The starting design is an antibody Fv modelled against a type II toxin-antitoxin system toxin of the PemK/MazF family, from Actinomycetes. No affinity measurements support what follows: structures and outcomes alike are computed predictions.

Starting design: VH: QVQLVQSGAEVKKPGASVKVSCKVSGYTDTDYSIHWVRQAPGKGLEWMGGFYVGVGIAIYAQKFQGRVTMTEDTSTDTAYMELSSLRSEDTAVYYCATPRFDGTSFVGFDPWGRGTLVTVSS VL: QSALTQPPSASGSPGQSVTISCTGTSSDVRNLNLVSWYQQHPGKAPKLMIYEVSKRPSGVPDRFSGSKSGNTASLTVSGLQAEDEADYYCSSYVTRKTIFVFGTGTKVTVL

Target: MRRGEVWTLGDGRDVLIVSLDGLEQAYSALLAIVLHPAGRYPDTAMSVVLDEPLPRTAVAVNLQQLRTTRFDDAKPVGTVDPAVMERVDQALRAVLDL

The predicted pose of the binder on its target:
Amino acid sequence: MRRGEVWTLGDGRDVLIVSLDGLEQAYSALLAIVLHPAGRYPDTAMSVVLDEPLPRTAVAVNLQQLRTTRFDDAKPVGTVDPAVMERVDQALRAVLDL
Amino acid sequence: QVQLVQSGAEVKKPGASVKVSCKVSGYTDTDYSIHWVRQAPGKGLEWMGGFYVGVGIAIYAQKFQGRVTMTEDTSTDTAYMELSSLRSEDTAVYYCATPRFDGTSFVGFDPWGRGTLVTVSS
Amino acid sequence: QSALTQPPSASGSPGQSVTISCTGTSSDVRNLNLVSWYQQHPGKAPKLMIYEVSKRPSGVPDRFSGSKSGNTASLTVSGLQAEDEADYYCSSYVTRKTIFVFGTGTKVTVL
Repeated sequence: MRRGEVWTLGDGRDVLIVSLDGLEQAYSALLAIVLHPAGRYPDTAMSVVLDEPLPRTAVAVNLQQLRTTRFDDAKPVGTVDPAVMERVDQALRAVLDL
Repeated sequence: QVQLVQSGAEVKKPGASVKVSCKVSGYTDTDYSIHWVRQAPGKGLEWMGGFYVGVGIAIYAQKFQGRVTMTEDTSTDTAYMELSSLRSEDTAVYYCATPRFDGTSFVGFDPWGRGTLVTVSS
Repeated sequence: QSALTQPPSASGSPGQSVTISCTGTSSDVRNLNLVSWYQQHPGKAPKLMIYEVSKRPSGVPDRFSGSKSGNTASLTVSGLQAEDEADYYCSSYVTRKTIFVFGTGTKVTVL
């Protein structure tokens, strides 16, 4: 489980991992954005359409802590392009006032 | 079951405006959108834009910027599309449609209204 | 012009297969992961047949299938029946934006 990966959880939700690699080893948890389907919301400065690996929108305010056990029955989907992750970073900075 | 009921056919002169309505029923979620798609006779489908009810904003296709207004009246659950400065090439069937979602998937536009014929006669 | 291009027509005999292409431009639509397909009979509203490239909504027969390769999506209608004679449209969004686009449309004729 690494930053920039998209996973489908056992309950069917898609998540984008955004926390520092290795955080899950120290805290048994990581930070992820719970994704919405593309088209659910209009585009804003705090949302990013991913296109790949799935047609989803990352809305930065949906940042959540997930315990590593949530990934026991999860399936990896793919990795978000680094240029798109830079936009995800910008959206997270905006939501967190950093 | 979401149902979309559109207003009746209209005949307009060039330069006039038209306002088509789309009454929404059967929605239990207040966070939805109504999209407008038109089809000229013998031509293809053309997305015009959508109104996002939960956030209260409209997004328009570039072609229609400045001529179209999309709104919704929450007291009547009715969406409106108004197209101004009508031309003969605006003669079309105007559909309203809602995006359907299944978990984290966009399923597509489903359902659609039956369409409203707007005729712009010179 | 539409950012999604389809052949204007396609035809097949009953029981045969027809494949319809939907090609995105390199600048406006380069990712077809959202691609959906609509069937439209004359005088009727479009009906959703395929979403997210290859998924079928409930009630759509499995003789309708979808795929993609590169910037081209395909709808295949196998076991053609007279009722499959209709116009078919693909749809997607503009790359990295929530702006929808329909393809140019394909009239399918059952011979």

Numbering runs sequentially along each chain, without an antibody numbering scheme. Binder residues are marked VH or VL, and unmarked residues are the target's.

The Fv sits across the target loop from Pro37 to Pro42. In CDR-H1, VH Asp29 forms a salt bridge with Arg40, and VH Asp31 hydrogen-bonds to Tyr41. CDR-H2 gathers around Pro42, while in CDR-H3, VH Phe101 lies along the loop and VH Thr104 reaches Asp14 and Arg56. The light chain covers Ala38, Val49, Asp51, Glu52 and Pro55.

## Mutant 1: CDR-H3

VH T104N is predicted to leave binding about the same. The threonine already hydrogen-bonds to Asp14 and, through the backbone, to Arg56. Asparagine keeps these bonds, and its longer amide side chain also reaches the Gly12 backbone. Polar groups give up water to pair with each other, which may be why the extra bond earns little. The starting design remains the running best.

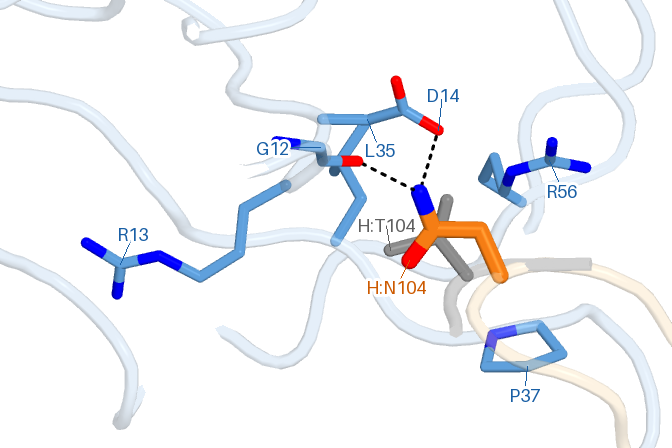
VH T104N near Gly12, Asp14 and Arg56, with the old side chain gray, the new one orange and target residues blue. Only one of the repeated predictions is pictured each time, with dashes for its possible hydrogen bonds; a bond that most other predictions lack is treated as absent in the text.

## Mutant 2: CDR-H3

If VH F106Y is made, the binder is expected to bind better. Both rings only graze Pro37 and Ala38, the added hydroxyl finds no target partner, and VH Val55 loses its contact with Pro42. The contacts do not explain the gain. This mutant becomes the running best.

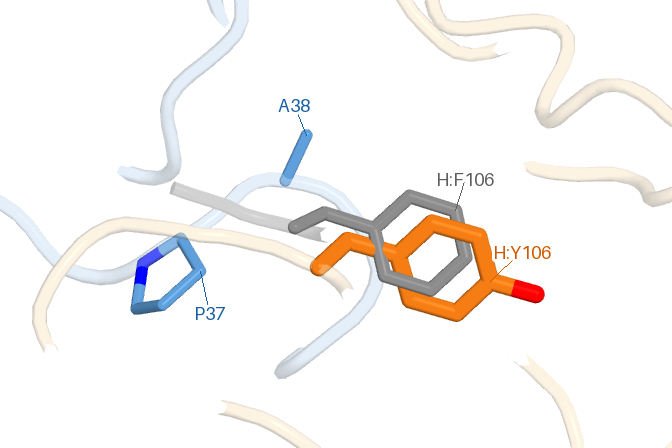
VH F106Y beside Pro37 and Ala38.

## Mutant 3: CDR-H2, H3 and L3

Under VH V55I, VH T104N and VL T95I, the modelled interface becomes neither stronger nor weaker. VH Ile55 extends the valine's contact with Tyr41 to Pro42. VH Thr104 only skims the target in the running best, whereas asparagine bonds to Gly12, Asp14 and Arg56. VL Ile95 reaches Pro55 but lacks the hydroxyl that bonded to Asp51. Gains and losses may cancel, and none of the mutations is kept.

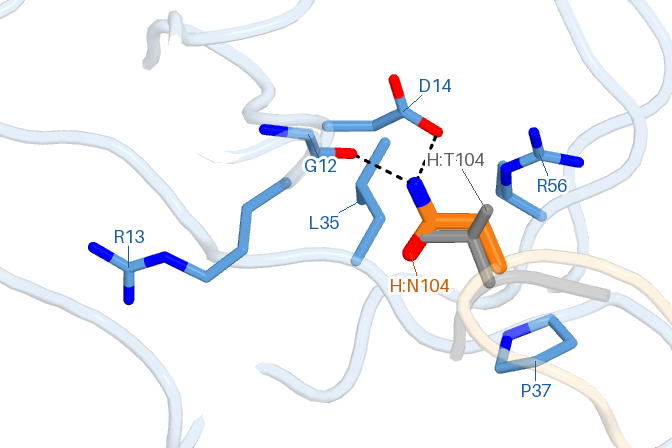
VH T104N among Gly12, Asp14 and Arg56.

## Mutant 4: CDR-H3 and L1

The computed binding call for VH T104F with VL L34V is a large loss. No reliable pose emerges, so the new contacts are unknown. A phenyl ring may fit poorly in the polar site by Asp14, and valine may fall short of Pro55, where VL Leu34 rests. Both mutations are dropped.

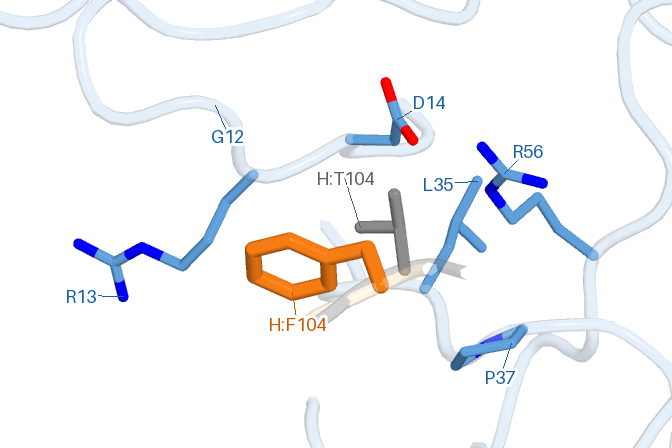
VH T104F with Gly12, Asp14, Pro37 and Arg56.

## Mutant 5: CDR-H3 and L3

The predicted outcome of VH G103K, VL T95Y and VL R96K is weaker engagement. VH Lys103 merely brushes Asp11 and Pro37, forming no salt bridge. VL Tyr95 lies against Asp51 and Pro55 but gives up the threonine's hydrogen bond to Asp51 and its contact with Val49. VL Lys96 loses the arginine's faint contact with Asp51. A poorer fit around that aspartate is a plausible cause, and the running best stands.

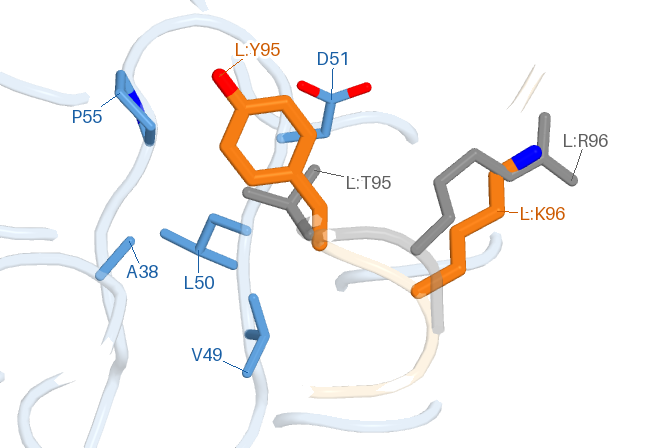
VL T95Y and VL R96K near Val49, Asp51 and Pro55.

## Mutant 6: CDR-H2 and H3

Judged against the running best, the mutant with VH I59T and VH F101G has a far looser predicted hold. Glycine removes the ring that covered Pro37, Gly39 and Arg40, and the smaller, polar threonine scarcely reaches Pro42. Both strip away nonpolar packing, which probably outweighs the contacts gained nearby, including a salt bridge from VH Asp29 to Arg40. Neither is retained.

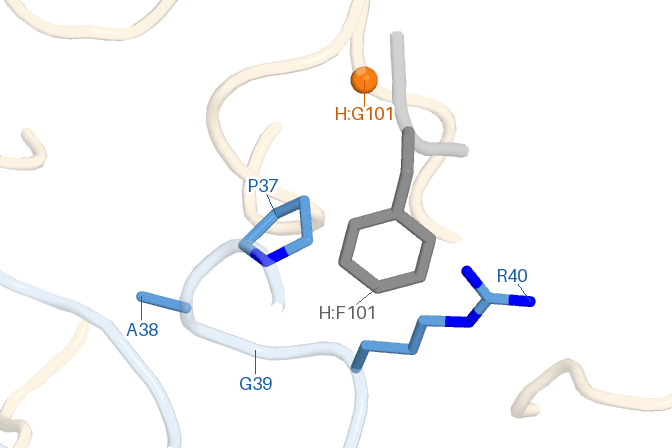
VH F101G beside Pro37, Gly39 and Arg40.

## Mutant 7: CDR-H1 and L1

VH D31T with VL L34Q makes the binder bind worse in the model. In the running best, VH Asp31 pairs its charge with Arg40 and hydrogen-bonds to Tyr41, while neutral threonine hardly meets either. VL Gln34 still rests on Pro55, though it is a more polar partner for proline. The missing carboxylate is the likelier cause, even with VH Asp29 picking up Arg40. The pair is discarded.

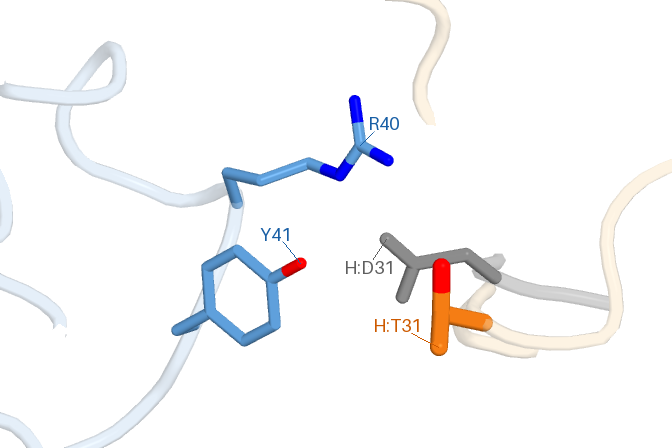
VH D31T next to Arg40 and Tyr41.

## Mutant 8: CDR-H2, H3 and L3

With VH Y52A, VH T104I and VL F100Y, the binder is expected to bind far worse. The model cannot place it with confidence. Alanine removes a ring that spanned Arg40, Tyr41 and Pro42, isoleucine offers Asp14 no polar partner, and the VL change adds a hydroxyl near Gly39. Blame cannot be divided among them, and all are dropped.

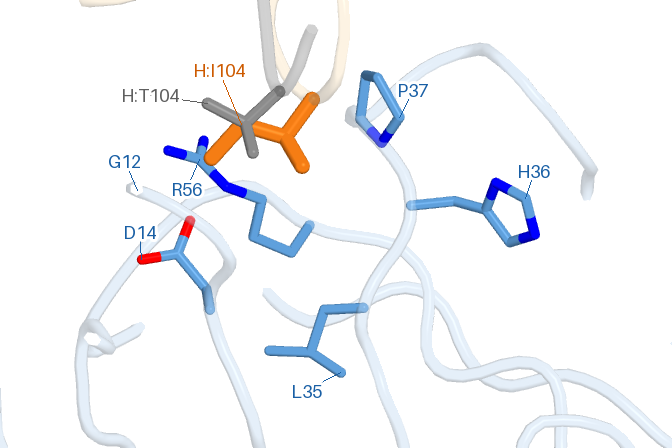
VH T104I near Gly12, Asp14 and Arg56, with the mutant laid onto the earlier design's pose.

## Mutant 9: CDR-H1 and L3

Under VH D31Y and VL T95R, the predicted interface becomes much weaker. Again there is no trustworthy pose. Tyrosine cannot replace the salt bridge to Arg40. Arginine might seem a natural partner for Asp51, but it may be too long for the space where threonine fits against Val49. The running best is unchanged.

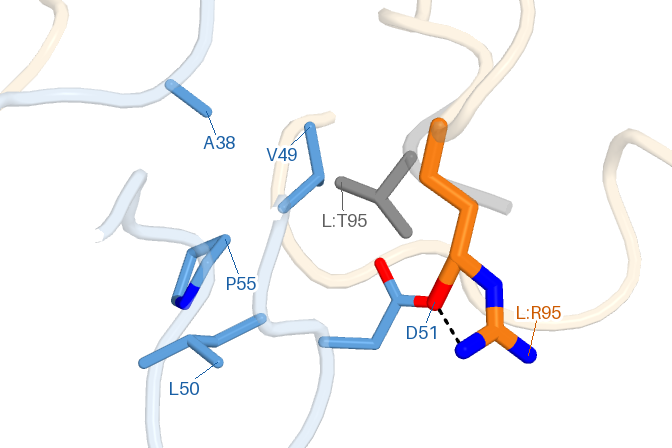
VL T95R with Val49, Asp51 and Pro55.

## Mutant 10: CDR-H3

The computed call for VH T104N, now alone on the VH Tyr106 background, is essentially no change. The amide turns the threonine's glancing contacts into hydrogen bonds with Asp14 and the Gly12 backbone. As in mutant 1, added bonds do not by themselves improve the prediction, and the mutation is not kept.

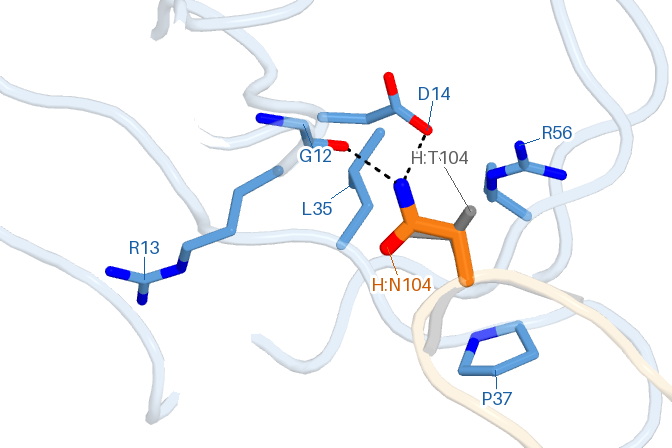
VH T104N facing Gly12 and Asp14.

## Mutant 11: CDR-H3 and L3

The predicted outcome of VH T104N with VL T98S is an improvement. VH Asn104 bonds to Gly12, Asp14 and Arg56. VL Ser98 gives up the threonine's contact with Val49, stays on Pro42 and gains a hydrogen bond to the Asp43 backbone, perhaps because losing a methyl frees its hydroxyl to turn. Since VH T104N alone is neutral, the serine appears to make the difference, by itself or together with the asparagine. Both enter the running best.

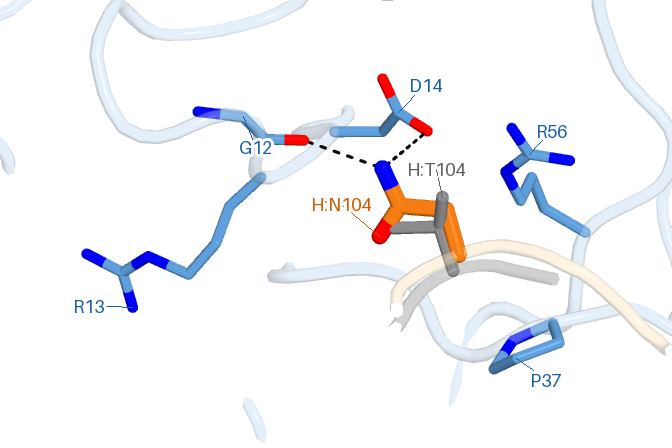
VH T104N with Gly12, Asp14 and Arg56.

## Mutant 12: CDR-H1, H3 and L3

Against the new running best, the mutant carrying VH D31I, VH G103N and VL T95I has a much looser modelled grip. VH Ile31 loses the aspartate's bonds to Arg40 and Tyr41, and VH Asn103 only grazes Pro37 and Arg40. VL Ile95 spreads onto Ala38 and Pro55 but cannot bond to Asp51. Because VL T95I also appears in the neutral mutant 3, suspicion falls more on the lost salt bridge. Nothing is carried forward.

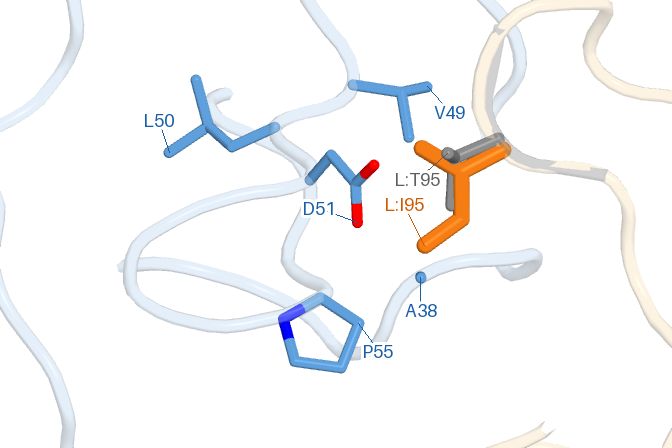
VL T95I among Ala38, Val49, Asp51 and Pro55.

## Mutant 13: CDR-H3 and L3

VH Y106W, VL R96G and VL F100Y together make predicted binding far worse. All three positions touch the target only lightly, before and after, so their own contacts explain little. Elsewhere, VH Tyr52 slips off Arg40 and VL Thr95 loses its bond to Asp51, although VL Asn31 gains one. Bulkier rings and a flexible glycine may reshape the loops indirectly. The set is dropped.

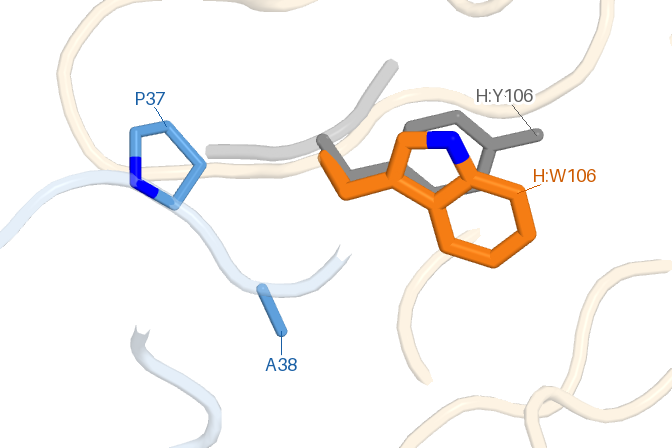
VH Y106W beside Pro37 and Ala38.

## Mutant 14: CDR-H3 and L3

If VH F101Y and VL T95W are made, the binder is expected to bind much worse. VH Tyr101 adds hydrogen bonds to the backbone of Gly39 and Arg40 but no longer packs against Gly39. VL Trp95 extends to Ala38, Pro55 and Arg56 while abandoning Asp51, which VL Asn31 and VL Asn33 take up. The large indole may force a less favorable fit despite these new contacts. Neither mutation stays.

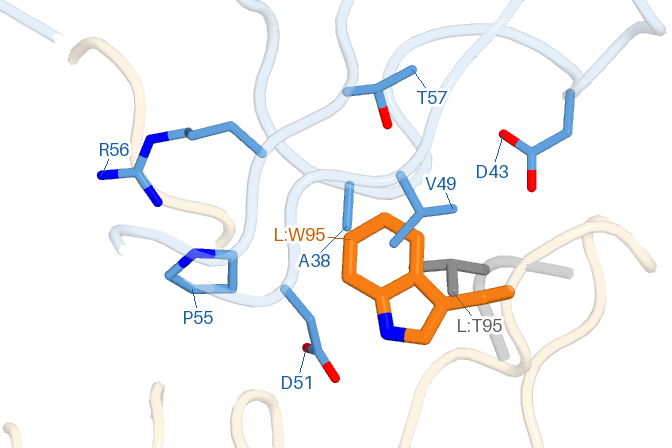
VL T95W near Val49, Asp51, Pro55 and Arg56, with the old binder laid onto the new pose.

## Mutant 15: CDR-H2 and H3

Under VH G54D, VH V55I and VH R100K, the modelled interface becomes stronger. Where glycine made no lasting contact, VH Asp54 lies against Tyr41 and hydrogen-bonds to it, while VH Asp31 loses its own bond to that tyrosine. VH Ile55 covers Pro42 as well as Tyr41. Neither arginine nor lysine at VH 100 engages the target. Fuller enclosure of Tyr41 is a reasonable explanation, though no mutation is isolated. All three join the running best.

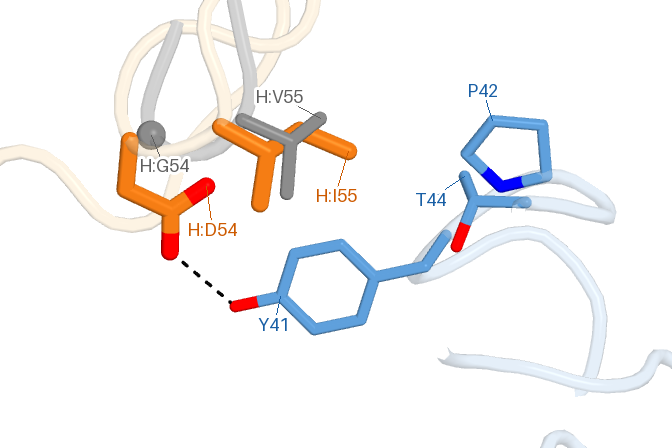
VH V55I and VH G54D around Tyr41 and Pro42.

## Mutant 16: CDR-H2

The predicted call for VH Y52W is a loss. Tryptophan stays on Tyr41 and Pro42 and gains a hydrogen bond to the Arg40 backbone, but gives up the tyrosine's packing against Arg40. This single change suggests that the ring's fit matters more here than an extra bond. Tyrosine stays.

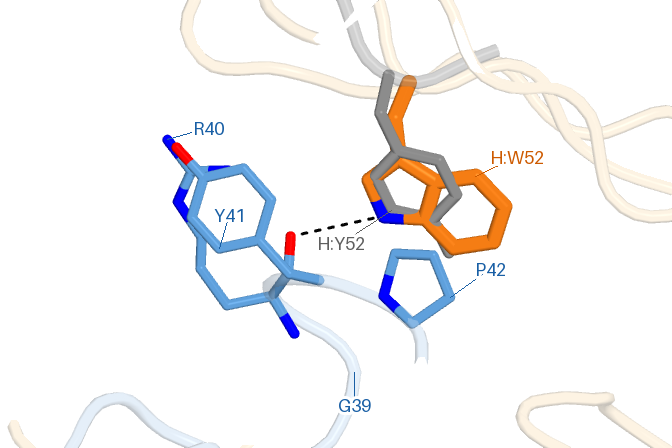
VH Y52W against Arg40, Tyr41 and Pro42.

## Mutant 17: CDR-H2, L2 and L3

The computed outcome of VH D54E, VL P57L and VL T95I is poorer engagement. The longer glutamate keeps the hydrogen bond to Tyr41 but loses the close packing. VL Ile95 adds Leu50 and Pro55 at the cost of the bond to Asp51, and VL position 57 stays clear of the target. Either lost interaction could contribute, and the running best is retained.

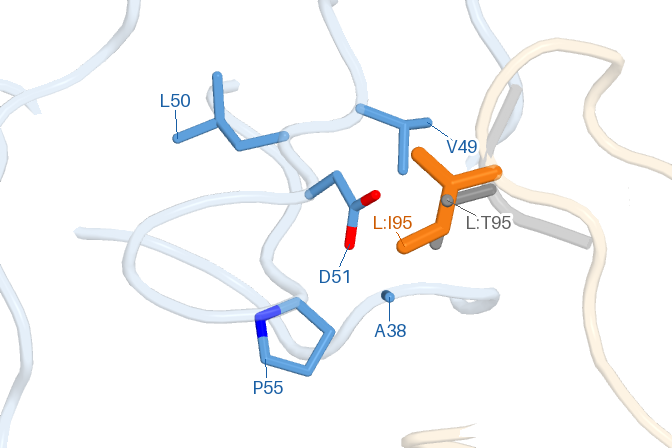
VL T95I among Val49, Leu50, Asp51 and Pro55.

## What the target wants

The best design overall is mutant 15, carrying VH G54D, V55I, R100K, T104N and F106Y, plus VL T98S. It is predicted to bind far better than the start, with a confidently modelled interface.

Final design: VH: QVQLVQSGAEVKKPGASVKVSCKVSGYTDTDYSIHWVRQAPGKGLEWMGGFYVDIGIAIYAQKFQGRVTMTEDTSTDTAYMELSSLRSEDTAVYYCATPKFDGNSYVGFDPWGRGTLVTVSS VL: QSALTQPPSASGSPGQSVTISCTGTSSDVRNLNLVSWYQQHPGKAPKLMIYEVSKRPSGVPDRFSGSKSGNTASLTVSGLQAEDEADYYCSSYVTRKSIFVFGTGTKVTVL

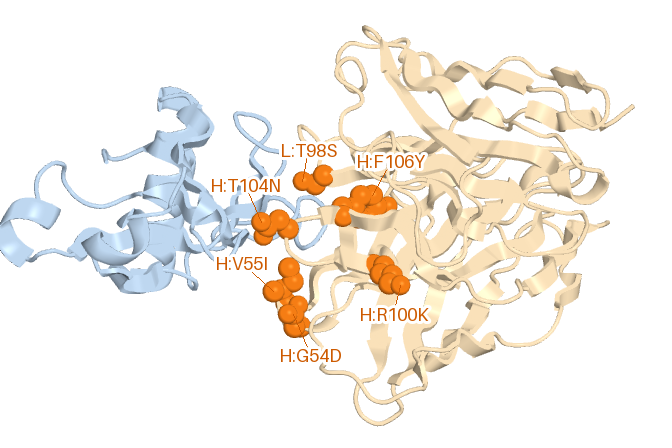
The whole final complex, with the target pale blue, the binder pale orange and side chains that differ from the start as orange spheres.

The predictions favor a close fit around the target loop from Pro37 to Thr44. That means an aspartate at VH 31 for Arg40, another at VH 54 for Tyr41, and the rings of VH Tyr52 and VH Phe101 along the loop. Isoleucines at VH 55, 57 and 59 supply nonpolar cover for Pro42 and Thr44.

Around this core, they favor small polar side chains: VL Ser98 for the Asp43 backbone, VL Thr95 for Asp51, and asparagine or threonine at VH 104 by Asp14. VL Leu34 covers Pro55, and tyrosine is preferred to phenylalanine at VH 106 for reasons the contacts do not reveal.

The changes to avoid, mostly inferred from combined mutations, are removing the charge at VH 31, deleting either core ring, and placing bulky residues at VL 95 or hydrophobic ones at VH 104. Tryptophan is disfavored at VH 52, where an added hydrogen bond does not appear to repay lost packing.